The target is a DUF4258 domain-containing protein from Alphaproteobacteria.

Target sequence: MLFYSAHADAVIAARKIEKIWVEKTLAAPDWIEPDPADLTVSRAFKQIEDFGNRVLRVAYRPIGADILVITVFFDRGARR

Starting antibody Fv, with heavy and light chains each numbered sequentially: VH: EVQLVESGGGLVQPGGSLRLSCAASGFTSSLSAQHWVRQAPGKGLEWVASITFLDGDTYYADSVKGRFTISADTSKNTAYLQMNSLRAEDTAVYYCARNNLIITFDYWGQGTLVTVSS VL: DIQMTQSPSSLSASVGDRVTITCRASQSISNYLAWYQQKPGKAPKLLIYSTSSLQSGVPSRFSGSRSGTDFTLTISSLQPEDFATYYCQQYSRNPLTFGQGTKVEIK

In silico complex, binder last:
């Protein structure tokens, strides 16, 4: 099951990020790396062709069979 | 309750084409991607292609890029693998697989055999 | 591309034995590794994801661990139904890649 934190919902709305972009980033990321500040958190990255090929970063925490989305933004510095 | 059923395998000559289908049922989430994974006789697993069901983003292994095309018909909850310019080394059982939330292969079909031989 | 190298390619063991299979990644993949079990004539089945998390319905005798780029699948007490081939798979980055497989045979 996919859940969004209150912070994630707020930044998605404020930054006008489409939840479909978040969903496809989690379903088929281009790459994944750990969050350096919290090893229970992962970062999924995907180039969003529908939005200028910008790279979306989705910070998430797996909780059993579920995923908690912590935050989302377009990461201008992201490199593979 | 999720079920994946492959079809379309068979015997084909080198240079020929086949279209594989993967019909999914019991799946209500838009978060999944559909994958094709193949296994040559007596060999290991090789990822072939992936598609996201909602937006149709596609990914291919280098070994099939330019020859294979993955697509989906969301109204039928079905993914397809169009295989062109087939070679003997494409001989394998082709599995469809589906992830739940993260790109692991949580659900698998039973596979369909493709034999490429003169 | 990230190459996954499994060892051994096969092993024979008795019911009740502790079995260890290893998988080495050619570069860092963090914890983004899965283990699959495949019985003859059947599709693979996901056992473990995120290095050590058991998929629902997988017996607790299966466990996974990591040391750097070396990953281990352990079966603490081998059962007759564990006769199968095991594959590791990285999902840190595309293209997704599998190890070559390890066949576990019962003596």

The structures here are computed rather than measured, so read every effect on binding as a prediction.

Q: We begin with heavy leucine 101 to glycine. This CDR-H3 leucine rests against target Met1, Asp66 and Ile67. Is predicted binding stronger or weaker?

A: Neither; about equal, and the starting design stays. Glycine only grazes target Ile67, while light Tyr91 and Asn94 pick up contacts. Either the leucine contributes little or changes elsewhere compensate.

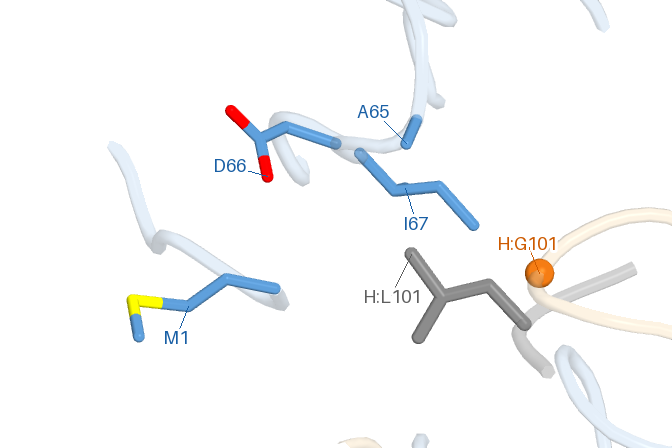
Heavy leucine 101 (gray) to glycine (orange), with target Met1, Asp66 and Ile67 in blue. Only one of the repeated predictions is pictured each time, with dashes for its possible hydrogen bonds; a bond that most other predictions lack is treated as absent in the text.

Q: Nearby, heavy Ile103 lies against target Pro29. What does isoleucine 103 to tyrosine do to the interaction?

A: It tightens the predicted interaction, and the swap is kept. Tyrosine covers target Ala28 and Pro29 and hydrogen-bonds to the Pro29 backbone, while heavy Ile102 gains contact with target Pro29 and Ile32. A broad ring with a hydroxyl probably suits this loop's small nonpolar side chains and accessible backbone.

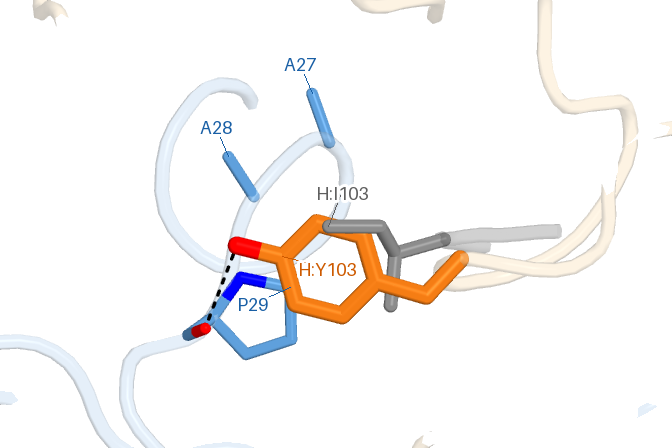
Heavy isoleucine 103 to tyrosine, beside target Ala27, Ala28 and Pro29.

Q: In CDR-L3, light Asn94 shares a backbone-to-backbone hydrogen bond with target Asp30. Does asparagine 94 to phenylalanine make the antibody less effective at binding?

A: Yes, it is predicted to be far less effective than the best design so far, and is dropped. The complex cannot be placed reliably, so we have no contacts to interpret. Perhaps a rigid, bulky ring fits poorly at this polar spot.

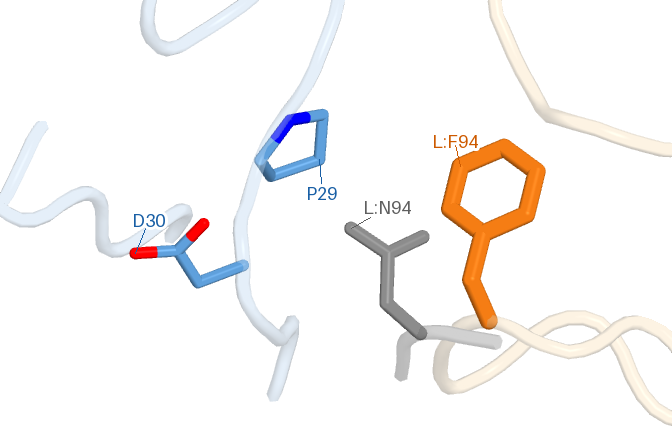
Light asparagine 94 to phenylalanine, with target Pro29 and Asp30.

Q: Heavy Asp57, in CDR-H2, forms a salt bridge with target Lys24 and sits near the like-charged Glu49. Does aspartate 57 to asparagine help or hurt?

A: It hurts predicted binding, so aspartate stays. Asparagine finds no lasting contact, and heavy Ile102 loses target Ile32. Giving up the salt bridge seems to cost more than easing the repulsion gains.

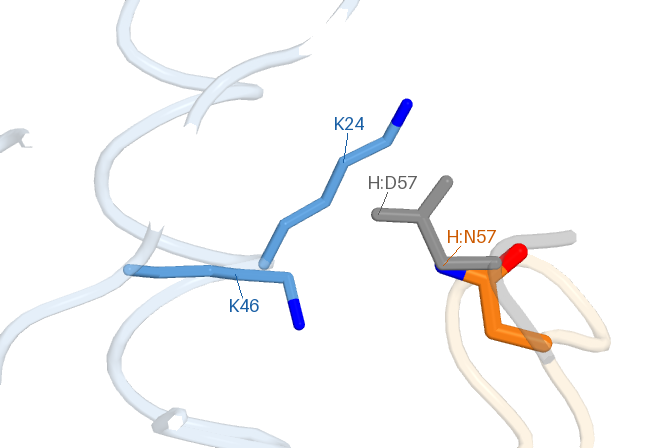
Heavy aspartate 57 to asparagine, with target Lys24 and Lys46.

Q: Return to light Asn94 and its backbone bond with target Asp30. With asparagine 94 to valine, is binding stronger or weaker?

A: Neither; it is computed to be about equal, and we do not keep the swap. Valine preserves that bond and adds one from its backbone to target Arg80, while heavy Leu31 and Asn99 each lose a contact. Backbone bonds need no particular side chain, which may explain why compact valine is tolerated.

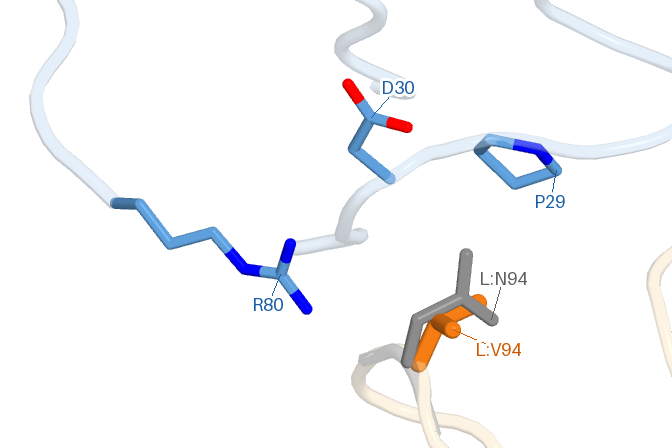
Light asparagine 94 to valine, with target Pro29, Asp30 and Arg80.

Q: From that same backbone contact with target Asp30, what does light asparagine 94 to arginine do to the interaction?

A: It tightens the modelled interaction, giving a new best design so far. Arginine retains the backbone bond, lies along target Asp30 and forms a salt bridge with it. It also hydrogen-bonds to the target's Pro29 backbone and, through its own backbone, to Arg80. A flexible, positive side chain likely suits the aspartate well enough to outweigh having target Lys46 nearby.

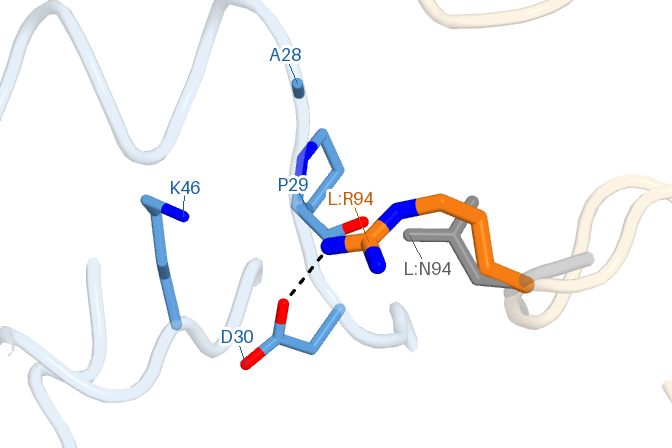
Light asparagine 94 to arginine, with target Pro29, Asp30 and Lys46.

Q: Heavy Tyr103 covers target Ala28 and Pro29 and bonds to the latter's backbone. Does tyrosine 103 to asparagine make binding less effective?

A: Yes, less effective by prediction, so tyrosine remains. Asparagine merely brushes target Pro29. Together with the isoleucine result, this suggests that the position needs both reach and surface, and that a polar group alone is insufficient.

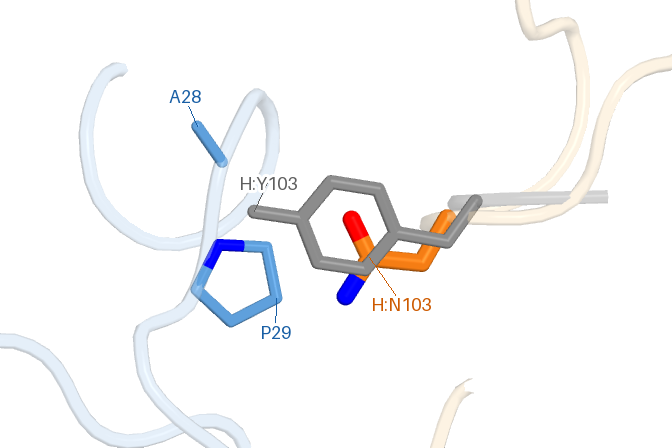
Heavy tyrosine 103 to asparagine, beside target Ala28 and Pro29.

Q: In the best design so far, heavy Asp57 now only skims target Lys24 and Lys46. Does aspartate 57 to threonine help or hurt?

A: Neither, as predicted, and aspartate stays. Threonine makes no steady contact, and light Arg94 loses its backbone bond with target Asp30. Unlike in the step to asparagine, the aspartate is hardly engaged beforehand, which may make its charge cheaper to lose.

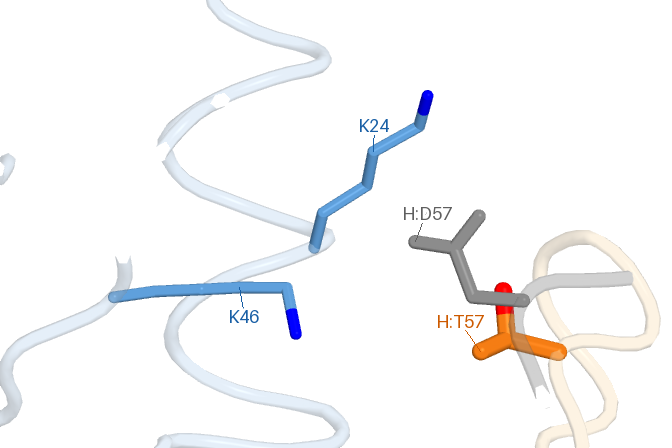
Heavy aspartate 57 to threonine, with target Lys24 and Lys46.

Q: Heavy Tyr59, also in CDR-H2, leans on target Ala28 and hydrogen-bonds to Lys46. After tyrosine 59 to phenylalanine, is binding stronger or weaker?

A: Neither; predicted binding is about equal, and we stay with tyrosine. The ring still meets target Ala28, though the Lys46 bond goes, as does light Arg94's backbone bond with target Asp30. The hydroxyl appears dispensable.

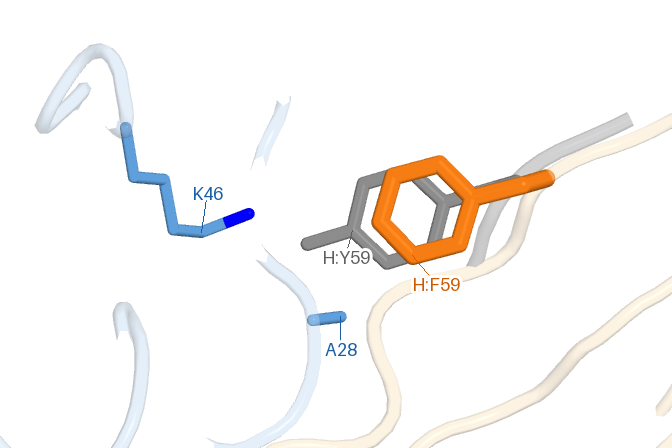
Heavy tyrosine 59 to phenylalanine, with target Ala28 and Lys46.

Q: Light Arg93, in CDR-L3, lies against target Trp31. What does arginine 93 to isoleucine do to the interaction?

A: Nothing notable; the computed interaction holds, and arginine is retained. Isoleucine touches target Trp31 and Arg80. Covering the tryptophan probably matters more here than carrying a charge.

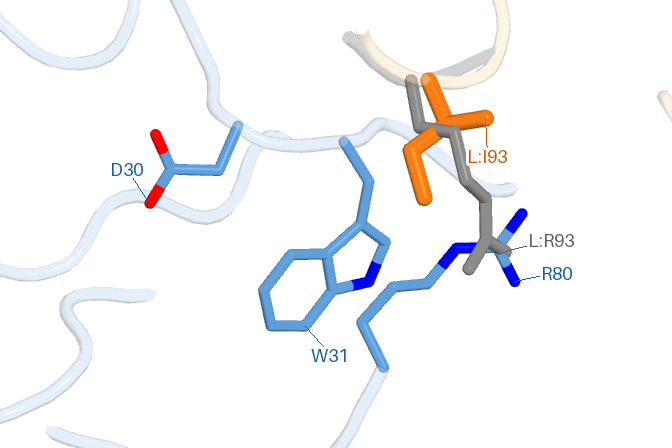
Light arginine 93 to isoleucine, with target Asp30, Trp31 and Arg80.

Q: This step reverses a charge: heavy aspartate 57 to lysine, where the aspartate lightly touches target Lys24 and Lys46. Is the antibody less effective at binding?

A: Yes, it is expected to be less effective, and the swap is dropped. Lysine makes a salt bridge with target Glu49, but heavy Asp55 loses its own with target Lys24, and light Arg94 loses its backbone bond with target Asp30. A positive charge near two target lysines may disturb more than it adds.

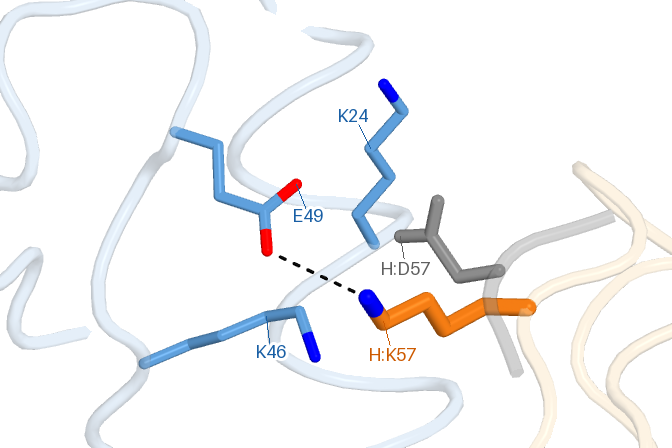
Heavy aspartate 57 to lysine, with target Lys24, Lys46 and Glu49.

Q: Heavy Leu54, in CDR-H2, sits on a target helix at Ile20, Glu23 and Lys24. Does leucine 54 to isoleucine help or hurt?

A: It helps predicted binding, and we carry it forward. Isoleucine still meets target Ile20 and Glu23 but leaves Lys24. The contacts do not explain the gain; possibly its different branching fits the helix better.

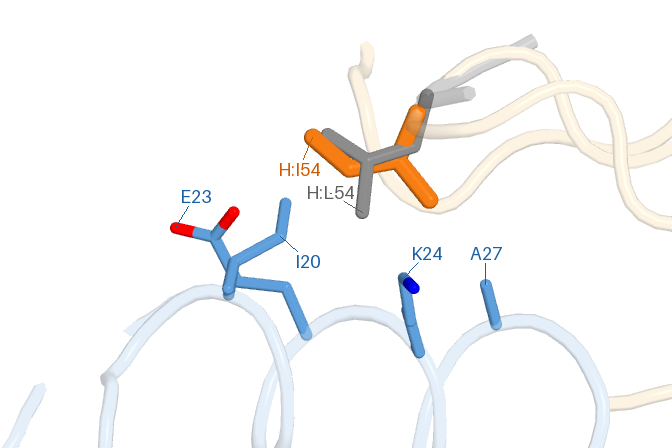
Heavy leucine 54 to isoleucine, beside target Ile20, Glu23 and Lys24.

Q: Consider light Arg93 again, resting on target Trp31. With arginine 93 to glycine, is binding stronger or weaker?

A: Weaker in the prediction, so arginine stays. Glycine makes only glancing contact with target Asp30, Trp31 and Arg80. Since isoleucine is tolerated, the likely cost is lost cover for the tryptophan, perhaps along with a floppier loop.

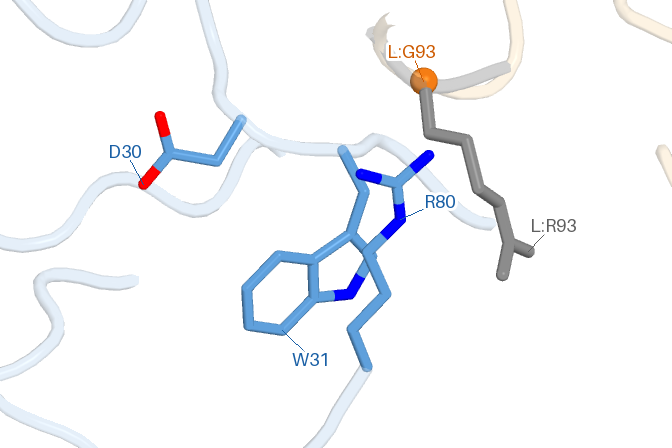
Light arginine 93 to glycine, with target Asp30, Trp31 and Arg80.

Q: Next door, light Ser92 hydrogen-bonds backbone to backbone with Ile32 on a target strand. What does serine 92 to proline do to the interaction?

A: It loosens the modelled interaction, and serine remains. That bond survives, but light Arg94 loses both its packing and its backbone bond with target Asp30. Proline's constrained backbone may reshape the loop, with the cost appearing two residues along.

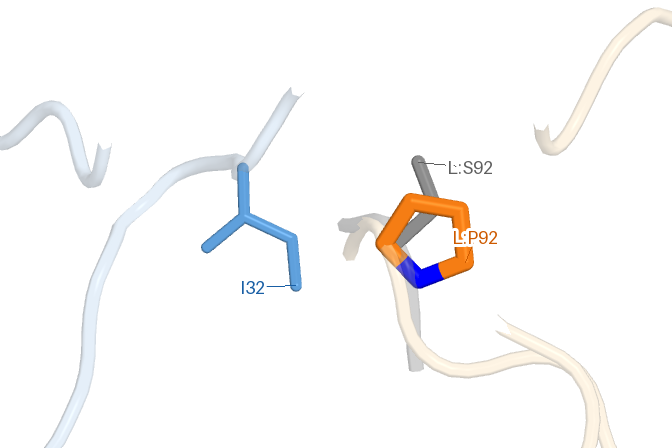
Light serine 92 to proline, beside target Ile32.

Q: Heavy Ile102, in CDR-H3, nestles among target Leu26, Pro29, Ile32 and Tyr60. Does isoleucine 102 to phenylalanine make binding less effective?

A: Yes, predicted binding suffers, and we keep isoleucine. Of those target residues, phenylalanine holds only Tyr60. The larger, flat ring is probably a poor shape for this hydrophobic patch.

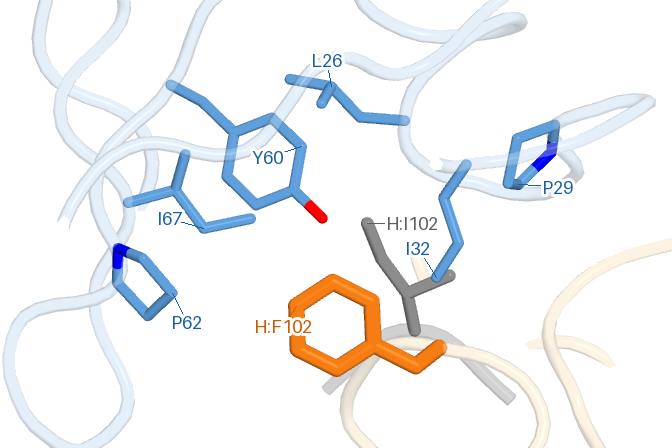
Heavy isoleucine 102 to phenylalanine, with target Leu26, Pro29, Ile32 and Tyr60.

The best design overall carries heavy isoleucine 103 to tyrosine, light asparagine 94 to arginine and heavy leucine 54 to isoleucine. It is predicted to bind far better than the start, with a confidently modelled interface.

Final design: VH: EVQLVESGGGLVQPGGSLRLSCAASGFTSSLSAQHWVRQAPGKGLEWVASITFIDGDTYYADSVKGRFTISADTSKNTAYLQMNSLRAEDTAVYYCARNNLIYTFDYWGQGTLVTVSS VL: DIQMTQSPSSLSASVGDRVTITCRASQSISNYLAWYQQKPGKAPKLLIYSTSSLQSGVPSRFSGSRSGTDFTLTISSLQPEDFATYYCQQYSRRPLTFGQGTKVEIK

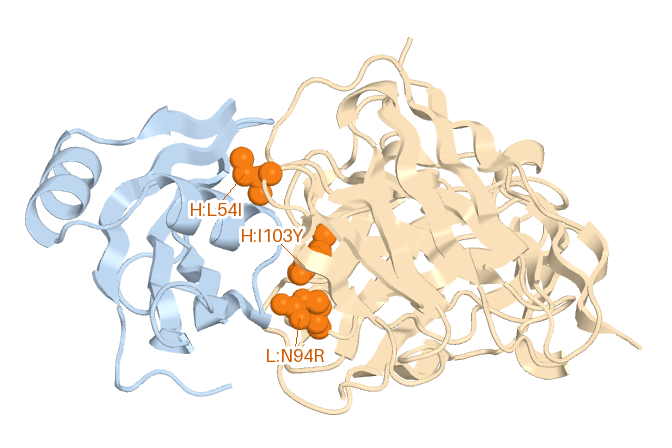
The whole final complex, with the target pale blue, the antibody pale orange and the side chains that differ from the start as orange spheres.

So what does this target want? The predictions favor a branched aliphatic side chain at heavy 102 for the patch around target Leu26 and Tyr60, tyrosine at heavy 103 over target Ala28 and Pro29, and isoleucine at heavy 54 against the helix. On the light chain, they favor arginine at 94 facing target Asp30, a substantial side chain at 93 over Trp31, and a loop whose backbone can pair with target Asp30 and Ile32.

Heavy Asp55 and Asp57 end up paired with target Lys24 and Lys46, although the need for an acid at 57 seems to depend on context. Heavy Leu31 and light Tyr32 also line the interface but are untested, while the heavy Leu101 side chain and heavy Tyr59 hydroxyl appear optional.

The predictions disfavor phenylalanine at heavy 102 and especially at light 94, lysine or asparagine at heavy 57, asparagine at heavy 103, glycine at light 93 and proline at light 92.